# Minibinder edits against a Streptococcus MerR family transcriptional regulator

Target sequence: MSETKKYTITEVSQKYDINPNTLRYYERIGLLPEIPRQSNGNRYFTDDLNKWLEMIICLRHSGIPIEALIDYCQLLMQGDQTVEAREALLREQLAVLVQKQKNLQRSIDRLTRKISLYESGEILNKDTYYEEYGIIFDEDGSWKERLDDFEN

Starting minibinder: NLPITEEEAKKLVDNFIDYLSEEYGLTPGQAKTLREMSEILAQLAKDEGKDYDEVIELINELFEAYMENQ

All structures and binding effects described here came from computation rather than experiment.

## Y52H

Y52, in the binder's third helix, packed against target I66. The histidine mutant was predicted to bind more weakly than the starting design. It could not be placed on the target with confidence, but a smaller, more polar ring would plausibly be a poorer partner for isoleucine.

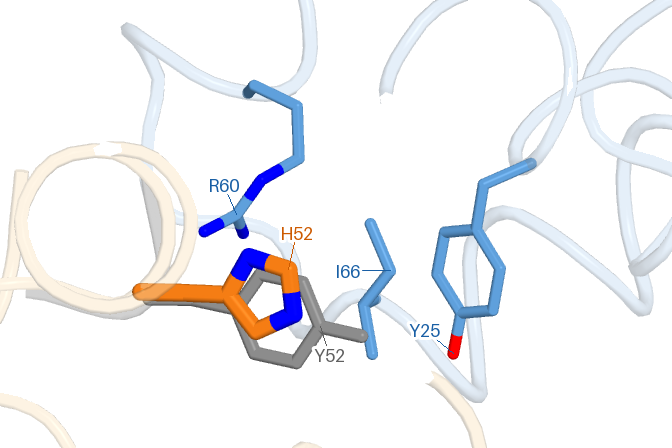
Y52H near target Y25, R60 and I66, with the old side chain in gray, the new one in orange and target residues in blue. Here and below, any dashes link polar atoms that lie close in one sampled model; the description keeps to bonds found in a majority of the models.

## D18E and F63M

Binder D18, in the first helix, grazed target R28, and F63, in the third, grazed target N21. Predicted affinity decreased with the pair. No reliable binding mode emerged, and such faint original contacts explained little.

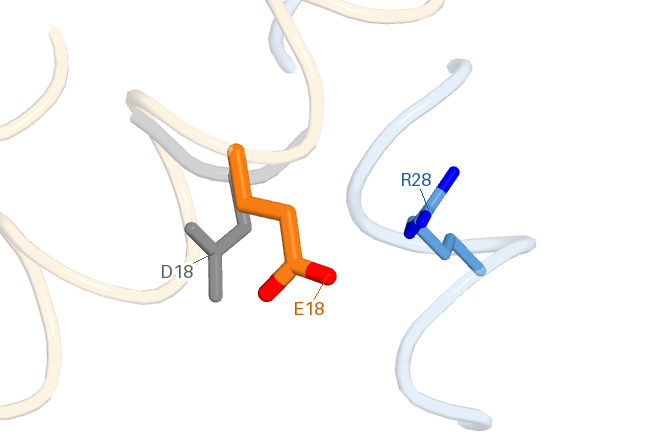
D18E beside target R28.

## F16Y and Y19V

In the binder's first helix, F16 lay against target N21 and Y25. Y19 touched target N21, R24, Y25 and R28 and hydrogen-bonded to R24. Together the edits were predicted to strengthen binding, and this mutant became the working design.

Y16 kept the ring contacts and added hydrogen bonding to target T22, including its backbone. V19 still met target R24, Y25 and R28, without the hydrogen bond. Binder N15 gained target I29 and D18 formed a salt bridge with target R28, while N1 left target H61 and N60 lost its bond to target N21. The new hydroxyl, or a closer fit around the smaller valine, may have helped; neither edit was tested alone.

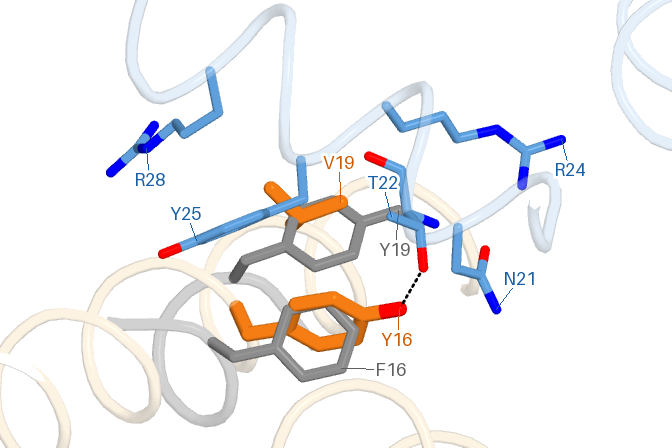
F16Y and Y19V among target N21, T22, R24, Y25 and R28.

## L12F and E57I

Binder L12, in the first helix, only brushed target Y25, as did third-helix E57 with target T22. The result was a predicted loss. F12 packed against target Y25, but I57 found no lasting partner and binder I56 lost contact with that tyrosine. The larger ring may have disturbed the packing there, though E57I could also have contributed.

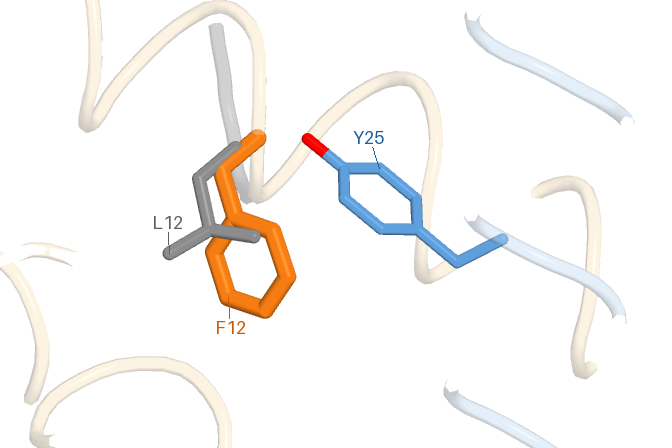
L12F next to target Y25.

## L12I and D18N

Binder L12 was at the fringe of target Y25, while D18 leaned on target R28 in a salt bridge. This mutant was predicted to bind more weakly. I12 remained peripheral, and neutral N18 only skimmed the arginine. Binder K11 also lost its salt bridge to target E67, and V19 its contact with target Y25. Removing the charge was a plausible cause, although not separable from L12I.

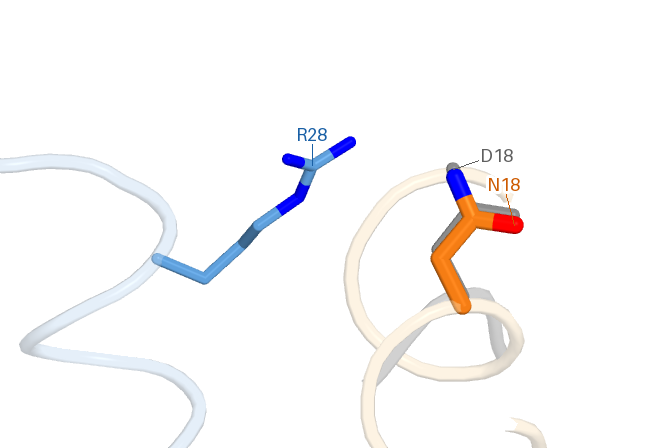
D18N facing target R28.

## E23Q

E23, in the binder's first helix, rested on target R24 and formed salt bridges with it and with R43, in a target loop. Glutamine was predicted to be harmful. Q23 still touched R24 and hydrogen-bonded to the same arginines. Because the shape hardly changed, the negative charge itself probably mattered.

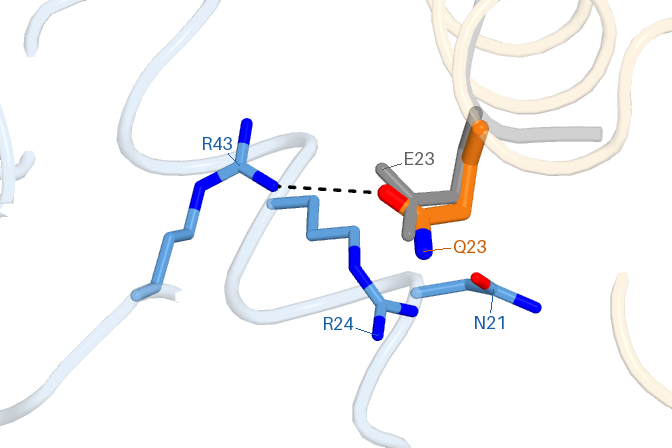
E23Q with target N21, R24 and R43.

## N60Y

Binder N60, in the third helix, packed against target loop residue N19 and hydrogen-bonded to target T22. Predicted affinity fell sharply with tyrosine. Y60 still touched N19 but lost the hydrogen bond, and a new contact between binder E8 and target I66 did not compensate. This polar spot seemed to suit a compact amide better than a bulky ring.

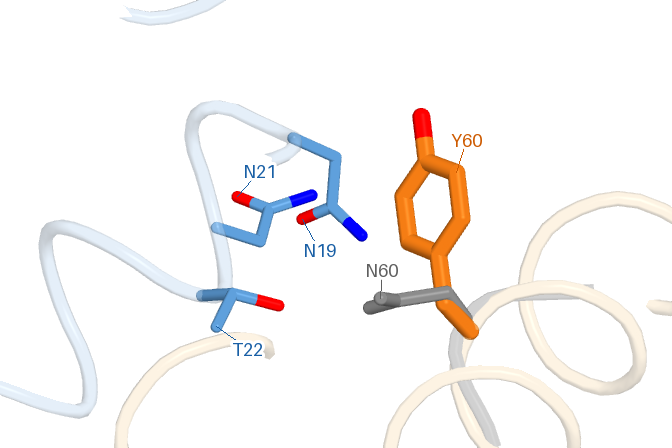
N60Y near target N19, N21 and T22.

## Y16I and E22S

Binder Y16 covered target N21, T22 and Y25 and hydrogen-bonded to T22. E22, further along the first helix, formed a salt bridge with target R28. The combination was predicted to weaken binding.

I16 reached only Y25, and S22 had no persistent contact. The links from binder K11 to target E67 and from V19 to target Y25 also disappeared. Losing the broad ring, the charge, or both could have been responsible.

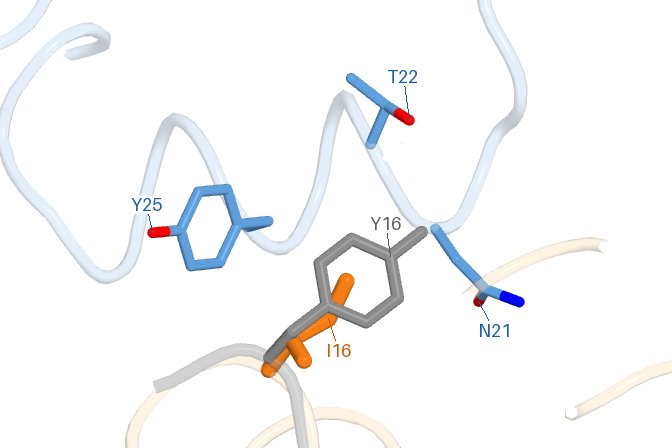
Y16I with target N21, T22 and Y25.

## Y52S and D53E

In the working design, binder Y52 packed against target Y25 and I66 and hydrogen-bonded to Y25. Its neighbor D53 formed a salt bridge with target R60. A large predicted loss followed.

E53 preserved the salt bridge, but S52 gave up the packing and bonded to target E67 instead. Binder E8 came against that like-charged glutamate, K11 lost its bridge to it, and V19 left target Y25. The missing ring was the likelier cause, though the edits were not separated.

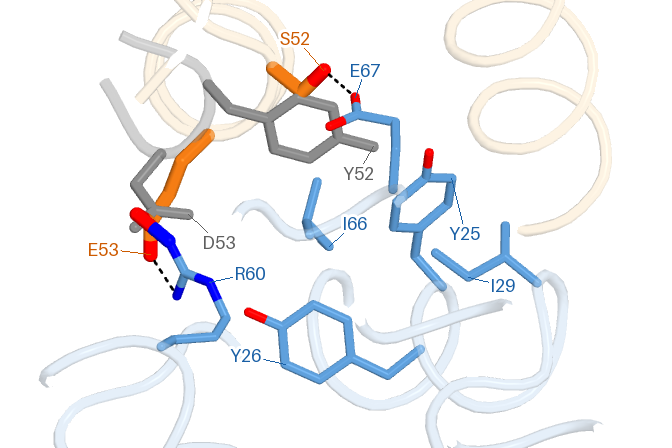
Y52S and D53E amid target Y25, Y26, I29, R60, I66 and E67.

## Y52M

This edit replaced only the binder tyrosine spanning target Y25 and I66. Predicted affinity decreased. M52 kept I66 but neither packed against Y25 nor bonded to it, and binder V19 lost Y25 too. Hydrophobicity alone appeared insufficient: tyrosine's long ring and hydroxyl probably served this site better than any replacement tried.

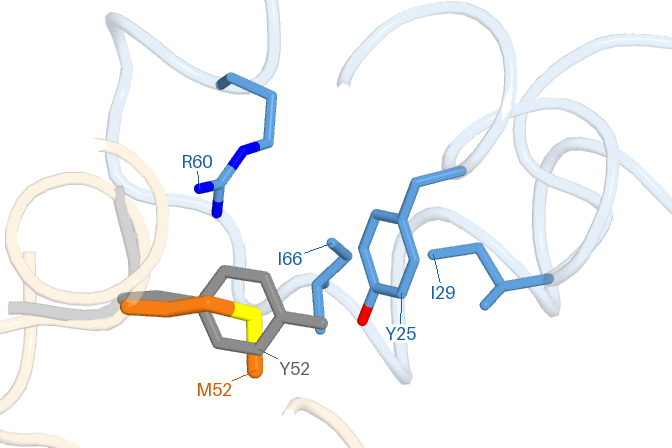
Y52M near target Y25, I29, R60 and I66.

## D18G

Binder D18 lay against target R28 and paired with its charge. The glycine mutant was predicted to bind more weakly. G18 made only glancing contact with the arginine. The lost salt bridge may have mattered, as may glycine's tendency to destabilize a helix.

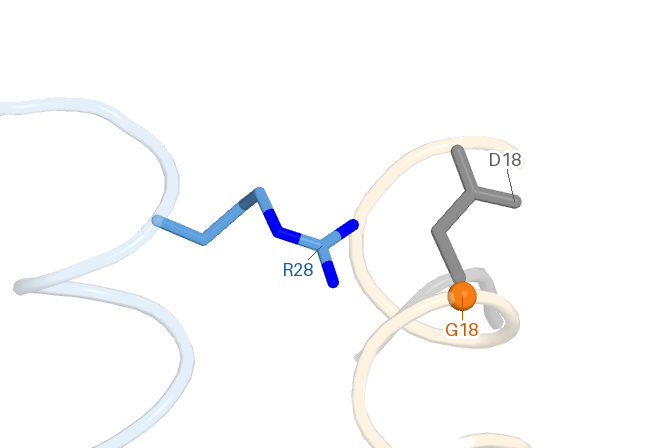
D18G opposite target R28.

## Y16F and I56L

Binder Y16 touched target N21, T22 and Y25, with hydrogen bonding to T22. I56, in the third helix, sat against target T22 and Y25. The pair was predicted to leave binding about the same and was not kept.

F16 retained N21 and Y25, L56 retained Y25, and neither met T22. This suggested that the ring at position 16 counted for more than its hydroxyl, unless leucine had offset a loss.

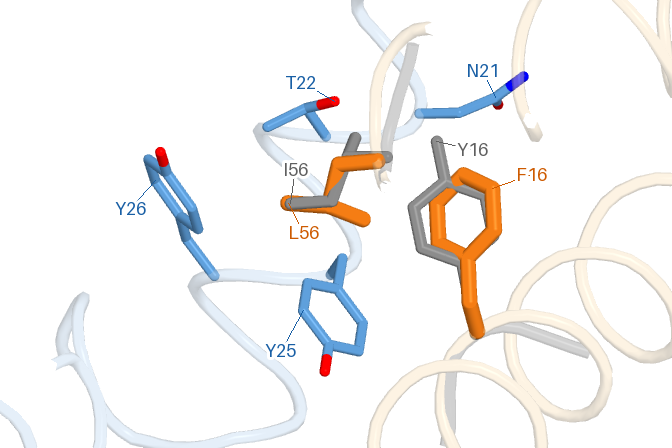
Y16F and I56L with target N21, T22, Y25 and Y26.

## N60H

Binder N60 nestled against target N19 while bonding to target T22. Histidine was predicted to be very harmful. Its position on the target was too uncertain to assign contacts. Since tyrosine had also fared badly, the site may have lacked room for a ring, even a polar one.

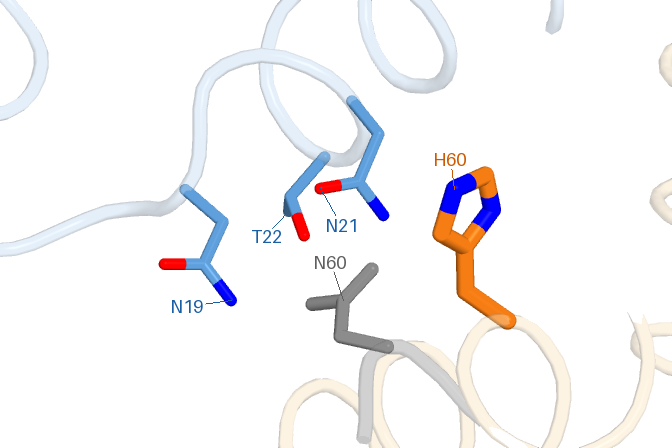
N60H beside target N19, N21 and T22.

## E22W and Y24N

Binder E22 paired with target R28, and Y24, also in the first helix, packed against and hydrogen-bonded to target N21. This mutant was predicted to bind much more weakly, and no dependable arrangement of the complex was found. The edits removed a complementary charge and a bonding ring at once, so either could have caused the drop.

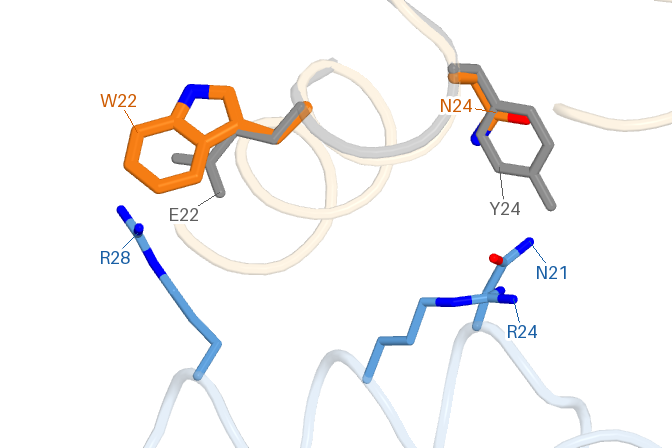
E22W and Y24N, with the mutant overlaid on the earlier design's pose, near target N21, R24 and R28.

## L20I and I56L

Binder L20, in the first helix, rested on target N21, and I56 on target T22 and Y25. Swapping each for its isomer gave a predicted gain, and both edits entered the working design.

I20 touched N21 only lightly, while L56 kept T22 and Y25. Binder Y24 gained a hydrogen bond to target R24. However, D18 stopped packing on target R28, E22 lost its salt bridge there, and V19 left target Y25. The contacts did not clearly explain the gain; altered branching may have subtly improved the fit.

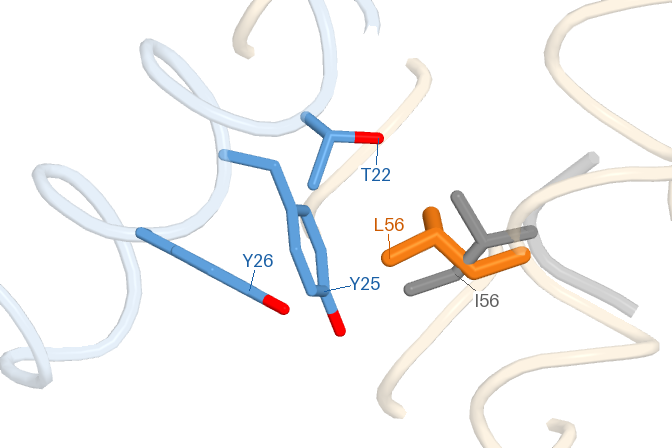
I56L against target T22, Y25 and Y26.

## L12Y

Binder L12 still made only slight contact with target Y25. Tyrosine was predicted to weaken binding severely, and the mutant had no trustworthy pose. The contacts offered no explanation, but every mutant replacing L12 had fared worse, so leucine's shape may have supported the binder's own packing.

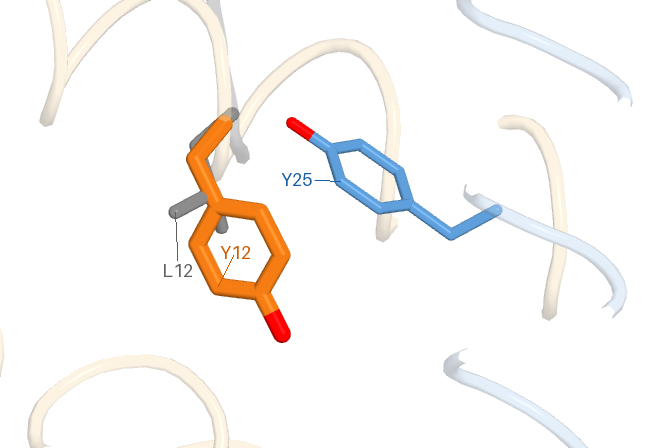
L12Y near target Y25.

## K11R and D53Y

Binder K11, in the first helix, grazed target Y25 and E67, and D53 formed a salt bridge with target R60. Predicted affinity was essentially unchanged, and the working design stayed as it was.

R11 formed a salt bridge with E67, while Y53 traded its predecessor's charge pairing for packing on target R60 and I66. Binder E8 also approached the like charge of target E67. Gains and losses may have canceled.

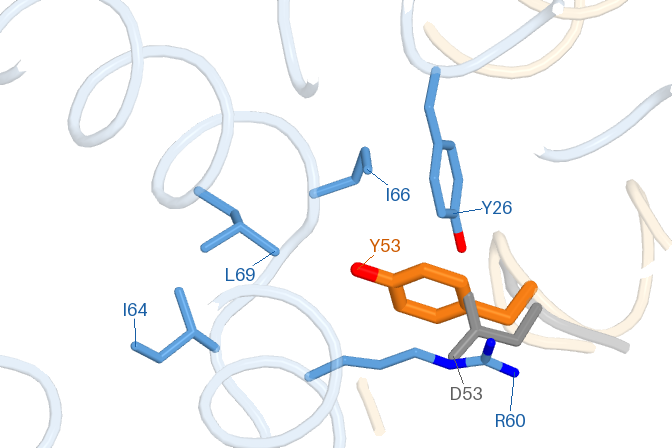
D53Y among target Y26, R60, I64, I66 and L69.

## N15I

N15, in the binder's first helix, lay against target Y25, R28 and I29. Isoleucine was predicted to strengthen binding and was carried forward.

I15 touched the same residues, and the salt bridge to target R28 passed from binder D18 to E22. A tyrosine ring, an isoleucine and an arginine's aliphatic stem make a largely nonpolar surface, which probably favored a hydrocarbon side chain over an amide.

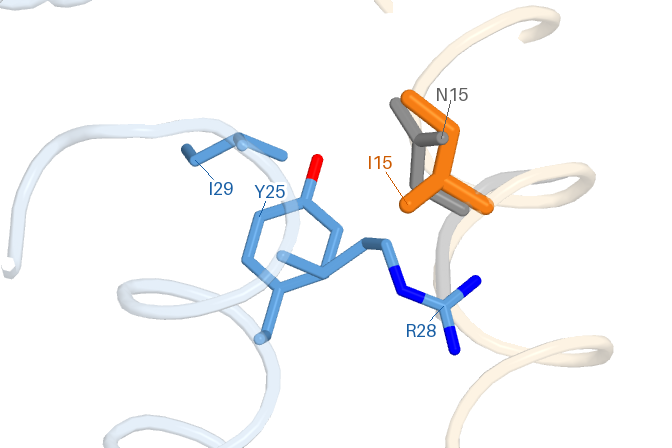
N15I with target Y25, R28 and I29.

## I15M

Binder I15 covered the helical patch formed by target Y25, R28 and I29. Predicted affinity decreased with methionine. M15 held on to R28 and I29 but lost Y25, suggesting that the compact, branched isoleucine fitted better than a long, flexible chain.

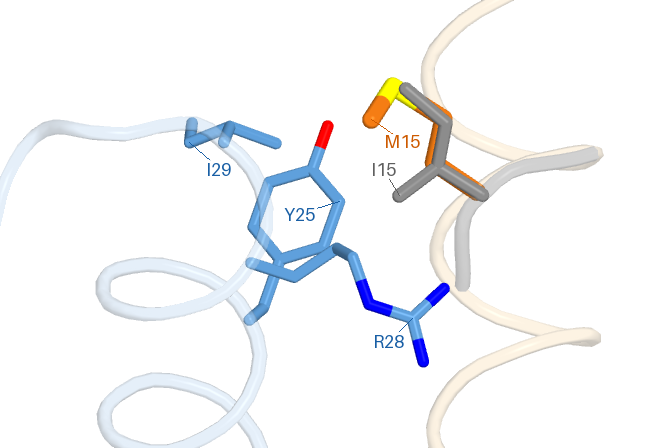
I15M with target Y25, R28 and I29.

## The final design

The best design was the N15I mutant, which also carried F16Y, Y19V, L20I and I56L. It was predicted to bind much more tightly than the starting minibinder, with a confidently modelled interface.

Final sequence: NLPITEEEAKKLVDIYIDVISEEYGLTPGQAKTLREMSEILAQLAKDEGKDYDEVLELINELFEAYMENQ

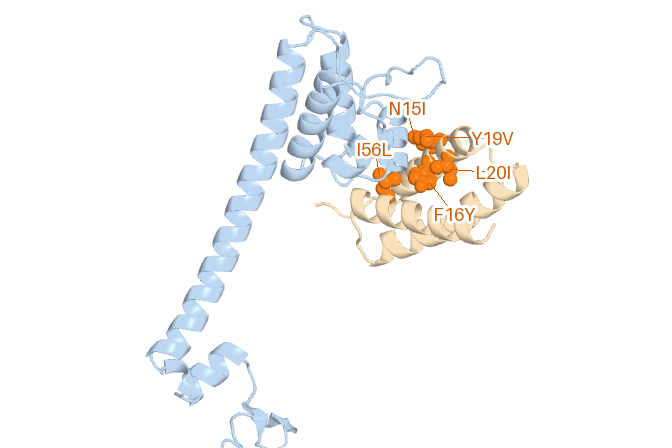
The whole final complex, with the target in pale blue, the binder in pale orange and side chains differing from the start as orange spheres.

## What this target wants from a binder

The predictions favored close packing around target Y25 from the binder's first and third helices. Isoleucine suited binder position 15, and an aromatic ring suited 16, although its hydrogen bonding to target T22 was absent from the final model. Tyrosine was preferred at 52, bridging target Y25 and I66. V19, I20 and L56 completed the packing, though each arrived with another edit.

At the polar edges, the predictions favored a small amide at binder position 60 for target N19 and T22, and a negative charge at 23 for target R24 and R43. They also supported keeping binder D18 and E22 near target R28, and Y24 against target N21 and R24, with the evidence for E22 and Y24 coming only from paired edits. Positions 11 and 53, facing target E67 and R60, tolerated a joint change.

The changes to avoid, by these predictions, were rings at binder positions 12 and 60, replacing Y52, methionine in place of I15, and removing the acids facing target R24, R28 and R43.